Mutating a nanobody against tRNA 2-thiouridine synthesizing protein E

The target was tRNA 2-thiouridine synthesizing protein E from Paucidesulfovibrio, possibly a single domain of it.

Target sequence: MATVEFNGKSFEVDEDGFLQSFDGWNPDWVEYVKEQEGIAEITDDHQKVIEFLQDYYKKNGIAPMVRILSKVTGFKLKQIYELFPSGPGKGACKMAGLPKPTGCV

Starting nanobody, numbered sequentially along the chain: EVQLVESGGGLVQAGGSLGLSCSASGLKFGSFPMGWYRQAPGKQREFVARILYSGYTEYADTVKGRFTISRDNAKNTVYLQMNSLKPEDTAVYYCSSEYGPSREYWGQGTLVTVSS

A model of the two together, with the target as the first chain:
């Protein structure tokens, strides 16, 4: 267990850098992960993925499968990797503040 | 910090229309549905309408067909167009935003009074 400090906010993370709990998320977490991933800017397409992941997790208590993410957002897996270099799990789900999932990878 | 400011409340006769707006500041990334709740005197606050950044909307059954929610993402502003107003729509209307998993932000409220 570790603590990340960014923009005056504290985040508790696991060994792989995921938030320990979704409840610890705030928008500065997005900026932190953006910098870790080397993403130049968060676009409307990034935002649509983040919103879907958070909304799905709030309703279901688990991350969506990659196939479900792709179907609902319309982004194929290749496009998800273009948006999130570390992919749907280590990139997108992490940025959305989801705990380390077994289903998004 | 997130701040929500409502405007547009007032007195209107039954059958009339009224438009509310809510300007948000401090919102960045993530899931931030915006919406409207209302509270009549002596009653619990109740859901009215909700709209996601993507444009997806939800309405309470009591307002479907009469109220329309919309948003302008460039202005961080949400709108509630209220038509065919009834005296039972009289309430303080609160703008709300859900931000991430559990953060909720509320405006100060704007009074809507519908007279017969």

All structures and effects came from comparing computer predictions, and none was measured.

Mutant L52->R, G100->I, S102->H had lower predicted target affinity than the starting sequence. In the starting binder, L52 in CDR2 lay against target E51 and the backbone of G100 in CDR3 hydrogen-bonded to target K58, while S102 had no stable partner. The mutant could not be placed reliably on the target, so no single mutation could be blamed. The starting design remained the parent sequence.

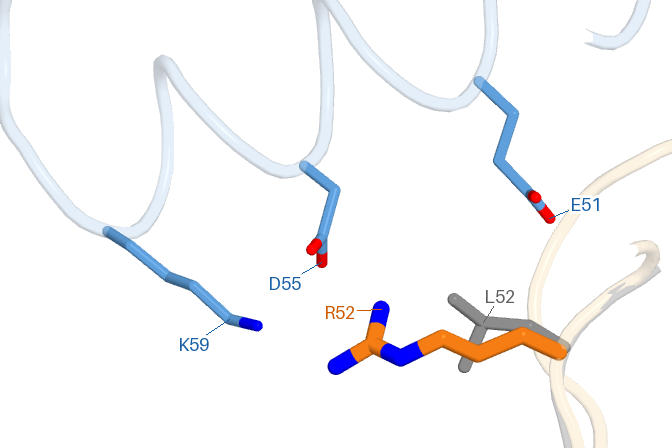
L52->R overlaid on the parent pose near target E51, D55 and K59, with the old side chain gray, the new one orange and target residues blue. Here and below, any dashes link polar atoms that lie close in one sampled model; some don't hold up in repeat predictions, and the text doesn't count them.

The combination G30->E, Y53->K, R103->W was predicted to be unfavorable for binding. Binder G30 in CDR1 had made a backbone hydrogen bond to target Q47. Binder Y53 had rested on Q47 and hydrogen-bonded to D44 and, through its backbone, to E51, whereas R103 only grazed target N26. No dependable complex emerged, perhaps because two well-engaged positions changed at once, and the mutant was dropped.

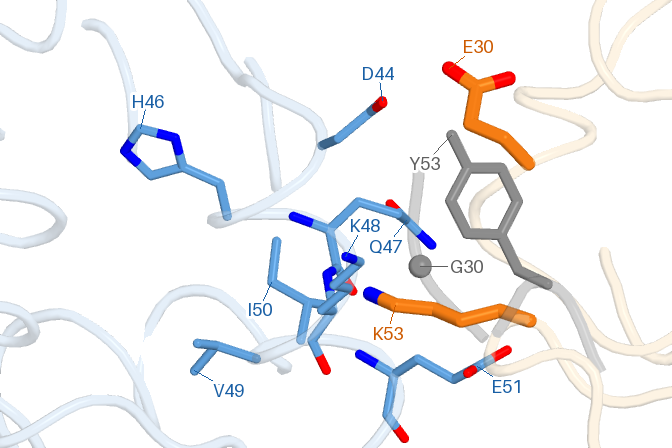
Y53->K and G30->E overlaid on the parent pose near target D44, Q47, K48 and E51.

With E98->P, S102->D and R103->W, the binder's modelled hold on the target was looser. Of these CDR3 residues, only E98 had a firm interaction, a salt bridge to target K58. Proline removes that charge and restricts the backbone, either of which could have mattered, but the mutant's position was too uncertain to tell. The parent sequence was kept.

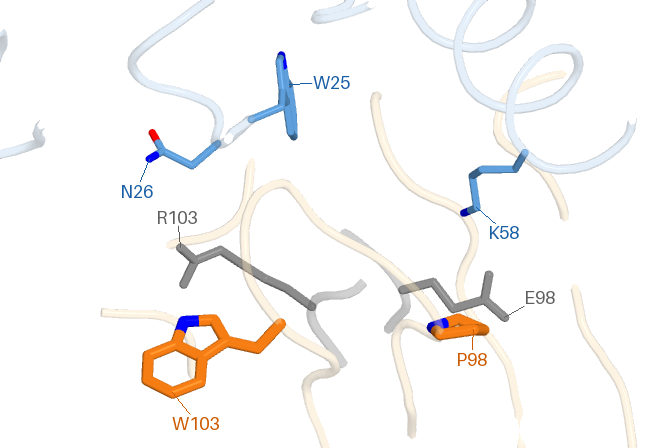
E98->P and R103->W overlaid on the parent pose near target W25, N26 and K58.

Mutant K28->R had higher predicted affinity than the parent sequence. Binder K28 in CDR1 had touched target P27 and formed a salt bridge with D28. Arginine kept both and also paired with target E31, probably because its broad guanidinium group could span neighboring carboxylates. Elsewhere, binder S31 and S54 gained hydrogen bonds to target D55 and E51, respectively, while the salt bridges from binder R50 to D55 and binder E98 to K58 disappeared. This mutant became the parent sequence.

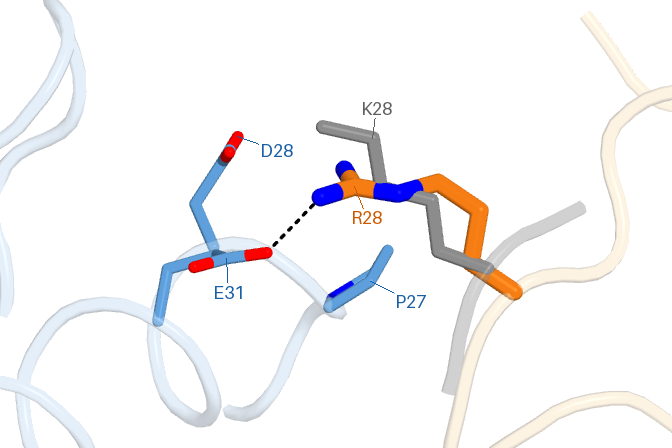
K28->R with target P27, D28 and E31.

G100->L was computed to be strongly unfavorable. The binder's glycine had bonded to target K58 through its backbone, and with leucine there the model found no convincing binding arrangement. The loop may have been unable to accommodate the larger residue in this sequence context. The mutation was not kept.

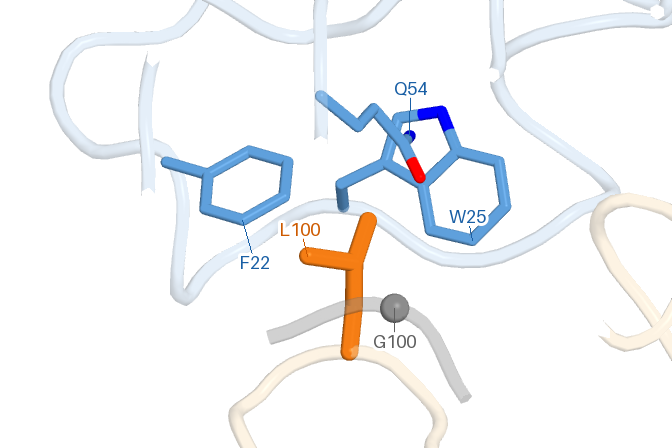
G100->L overlaid on the parent pose near target F22, W25 and Q54.

Changing F29->Y, L52->N and Y53->F made the predicted hold much tighter. Binder F29 had sat against target P27, V30, E31 and I42. Tyrosine retained these, reached W25 and hydrogen-bonded to E31, as suits a ring with a polar tip on a greasy patch bordered by an acid. Binder N52 stayed against target E51. Binder F53 gave up the hydrogen bond to target D44 but still lay along D44 and Q47, added K48 and kept its backbone bond to E51. The salt bridge from binder E98 to target K58 also returned. The gain could not be apportioned, and all three mutations entered the parent sequence.

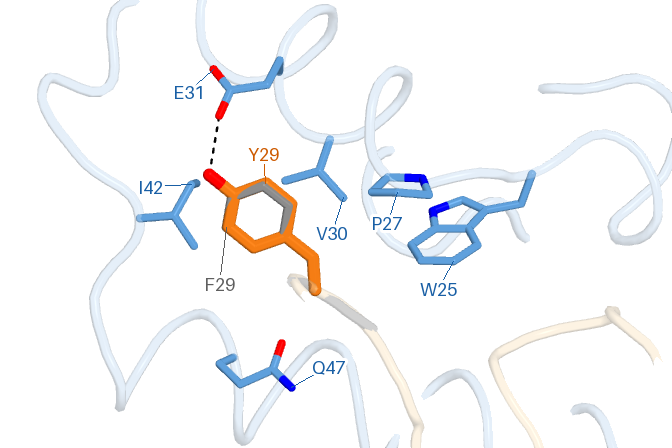
F29->Y with target W25, P27, V30, E31, I42 and Q47.

For mutant Y29->D, G30->I, S31->K, predicted affinity was far lower. These binder residues had supplied the aromatic contact around target P27, the backbone bond to Q47, and hydrogen bonds to Q54 and D55. No reliable pose was obtained. Replacing a ring with a carboxylate beside target E31 was one plausible cause, and added bulk at binder position 30 another. The mutant was discarded.

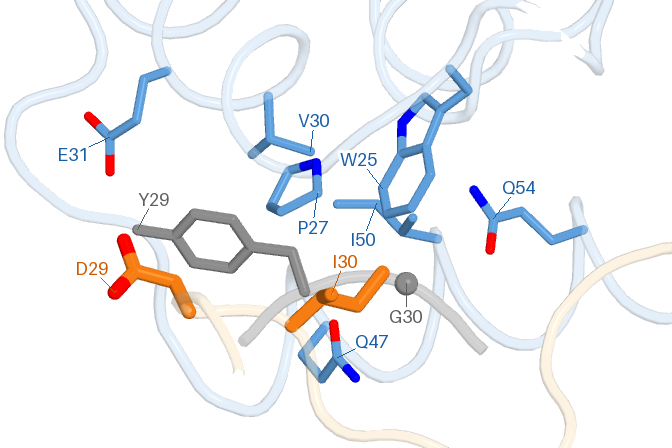
Y29->D and G30->I overlaid on the parent pose near target W25, P27, V30, E31 and Q47.

R103->A had essentially no effect on predicted binding. Neither arginine nor alanine at this binder position touched the target consistently, which suggested that the side chain was dispensable. Binder E98 lost its salt bridge to target K58 and binder P101 lost contact with target W25, at no evident cost. The parent sequence stayed unchanged.

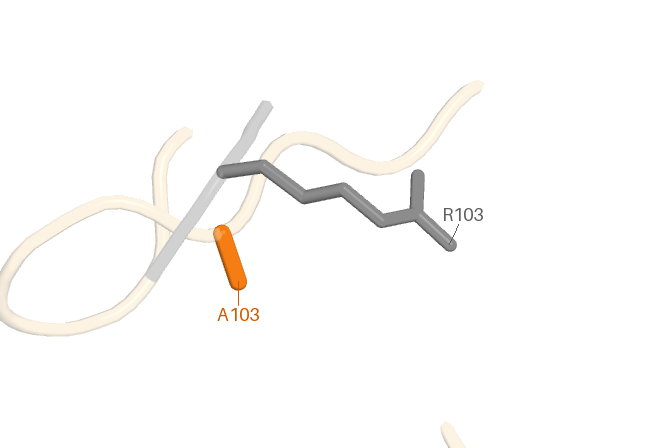
R103->A, with no target residue close enough to be drawn.

After S31->D, the modelled hold was much looser. Binder S31 had lain against target E51 and hydrogen-bonded to D55, with its backbone bonded to Q54. Aspartate kept the backbone bond and gained a salt bridge to target K58, but it put a negative charge close to both E51 and D55. That repulsion probably outweighed the new pairing. Binder F53 and Y99 also lost contact with target K48 and W25, respectively. Serine was retained.

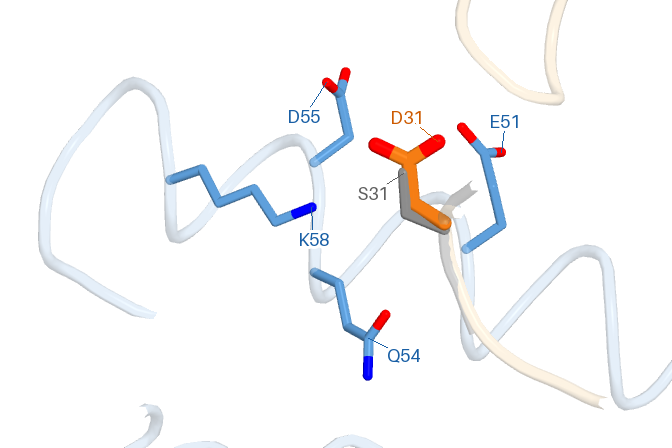
S31->D with target E51, Q54, D55 and K58.

Mutant G30->S, N52->R, G100->T showed far lower predicted affinity. Binder R52 stayed against target E51 and formed a salt bridge with D55. However, S30 only brushed target Q47, and T100 lay against target N26 instead of bonding to K58. Binder F32 gained contact with target W25 as Y99 lost it, and binder S31 lost its hydrogen bonds to Q54 and D55. The new salt bridge apparently could not offset these losses, and the mutant was dropped.

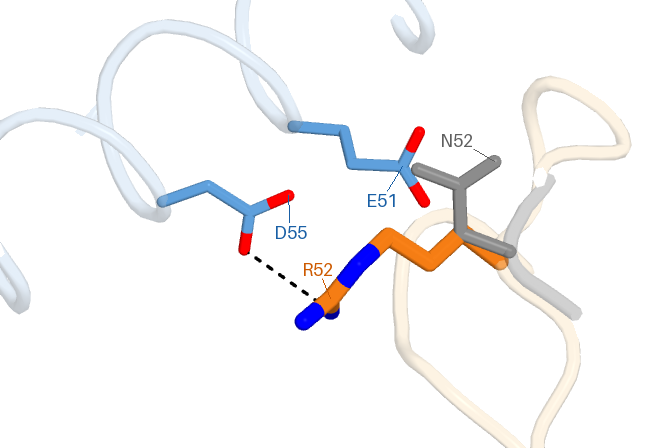
N52->R with target E51 and D55.

G30->S alone was predicted to be strongly unfavorable. Binder G30 had hydrogen-bonded to target Q47 through its backbone, and the serine mutant could not be positioned with confidence. Since even a small side chain was costly, this site probably needed glycine's close approach or its backbone flexibility. That reading also fitted the earlier mutants carrying glutamate, isoleucine or serine here. Glycine stayed.

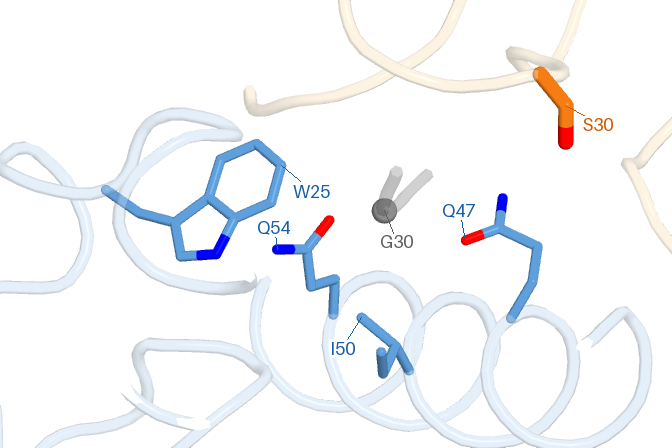
G30->S overlaid on the parent pose near target W25, Q47, I50 and Q54.

The mutations N52->S, F53->M and P101->A left the computed hold much looser. Binder N52 had contacted target E51, F53 had covered D44, Q47 and K48, and P101 had nestled against F22, D23 and W25. The mutant had no well-defined placement. Losing both rigid rings may have cost surface fit, though the individual effects were unresolved. None of the mutations was kept.

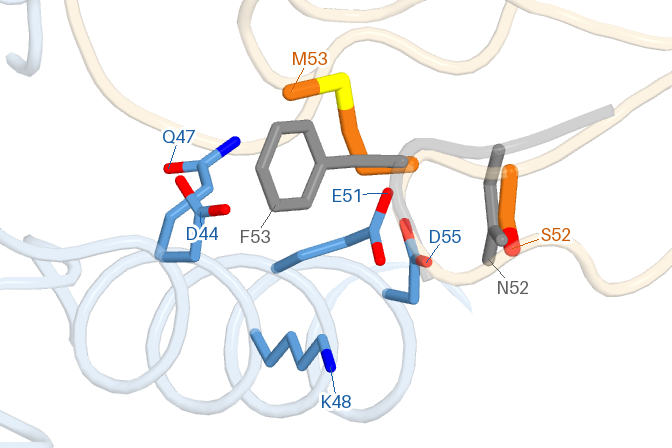
F53->M and N52->S overlaid on the parent pose near target D44, Q47, K48, E51 and D55.

Mutant Y29->R, S31->G, G100->D had far lower predicted affinity than the parent sequence. It removed the binder ring lying on target W25, P27, V30 and I42 and the hydroxyl bonded to target D55, and it added a charge to the residue whose backbone had met K58. Any of these could have contributed, but no trustworthy complex was available to show which. The mutant was set aside.

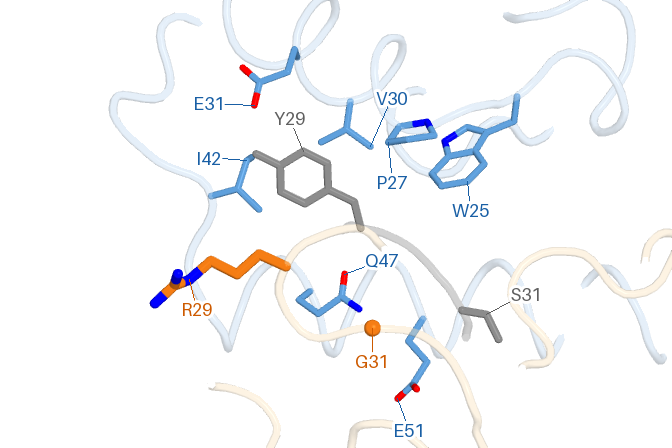
Y29->R and S31->G overlaid on the parent pose near target W25, P27, V30, E31 and E51.

Together, Y99->Q, G100->L and R103->A were predicted to be favorable. Binder Y99 had rested on target W25 and P27, which glutamine only skimmed. Binder L100 exchanged glycine's backbone bond for contacts with target F22, Q54 and K58, where leucine could cover an aromatic ring and the aliphatic parts of polar side chains. A103 remained out of contact. Binder R28 lost contact with target P27, and binder E98 lost its salt bridge to K58.

G100->L alone had been very costly in an earlier parent sequence, so its effect seemed to depend on context. Removing the bulky neighboring tyrosine may have made room, but the intervening CDR1 and CDR2 mutations could also have mattered. All three mutations were carried forward.

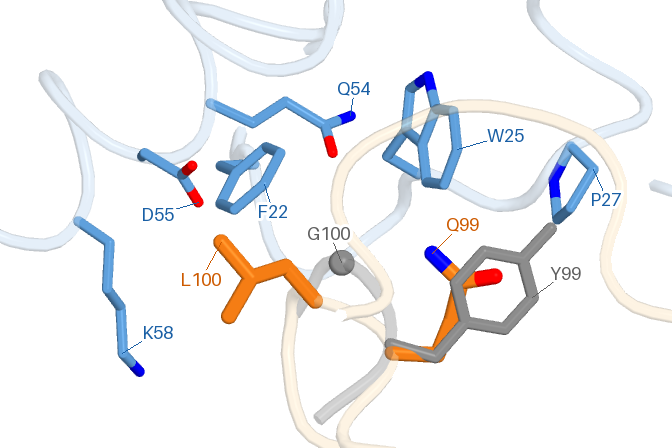
G100->L and Y99->Q with target F22, W25, P27, Q54 and K58.

With N52->I, the expected hold became much looser. Both side chains lay against target E51. Binder R28 and Q99 gained contact with target P27, while binder P101 lost W25, and these shifts did not explain so large a drop. Isoleucine's branching next to the backbone may have suited the loop less well than asparagine or the original leucine. Asparagine was retained.

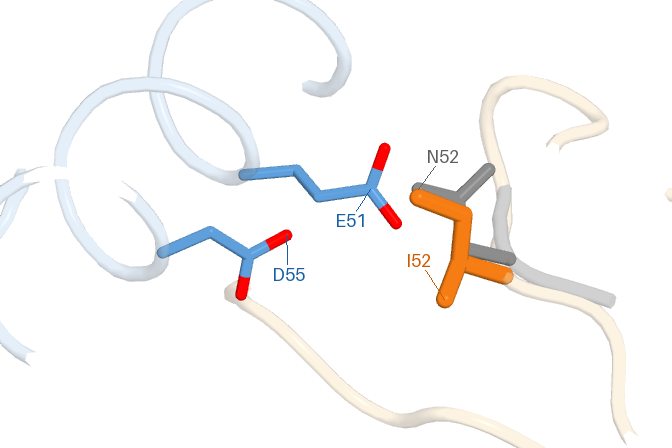
N52->I with target E51 and D55.

Mutant Y29->F, S31->D, P101->N had far lower predicted affinity, and its placement was unreliable. It removed the binder hydroxyl bonded to target E31 and the proline that had met target F22, D23 and W25. It also put aspartate beside target E51 and D55, a mutation already very costly alone, so the other two could not be judged. The parent sequence was kept.

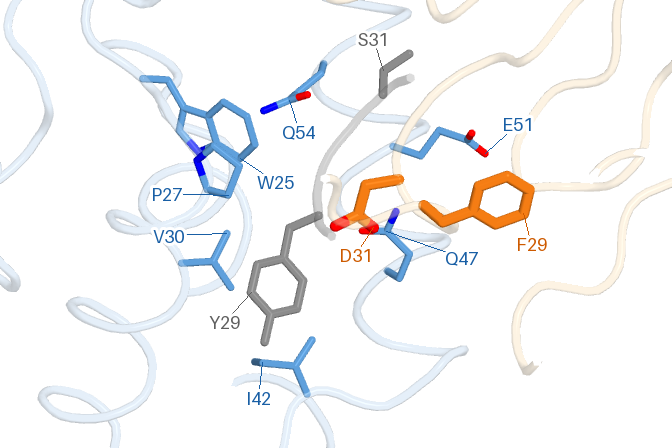
Y29->F and S31->D overlaid on the parent pose near target W25, P27, E51 and Q54.

The best design overall carried K28->R, F29->Y, L52->N, Y53->F, Y99->Q, G100->L and R103->A. Its predicted binding was far better than that of the starting nanobody, and its interface was modelled with confidence.

Final sequence: EVQLVESGGGLVQAGGSLGLSCSASGLRYGSFPMGWYRQAPGKQREFVARINFSGYTEYADTVKGRFTISRDNAKNTVYLQMNSLKPEDTAVYYCSSEQLPSAEYWGQGTLVTVSS

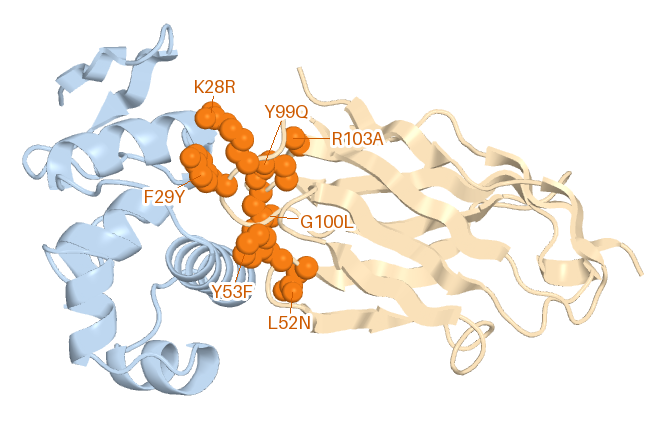
The whole final complex, with the target pale blue, the binder pale orange and the side chains that differ from the start as orange spheres.

For this target, the predictions favored a CDR1 with arginine at 28 to pair with target D28 and E31, and an aromatic residue at 29 on the W25, P27, V30 and I42 patch, where tyrosine could also bond to E31. Binder position 30 was best left as glycine against target Q47, and position 31 as a small, neutral hydrogen-bonding residue facing Q54 and D55.

In CDR2, the favored arrangement was asparagine at 52 and serine at 54 beside target E51, with an aromatic ring at 53 along the helical residues D44, Q47 and K48. In CDR3, it was proline at 101 against target F22, D23 and W25, and leucine at 100 against F22, Q54 and K58, although leucine was favored only in the later sequence, with glutamine at 99 and alanine at 103. The preferences at binder positions 29, 53, 54 and 101 were never tested singly.

The predictions argued against a side chain at binder position 30, a negative charge at 31 and isoleucine at 52. They also gave little reason to chase salt bridges to target K58 or D55, since designs improved while losing them and worsened despite gaining them.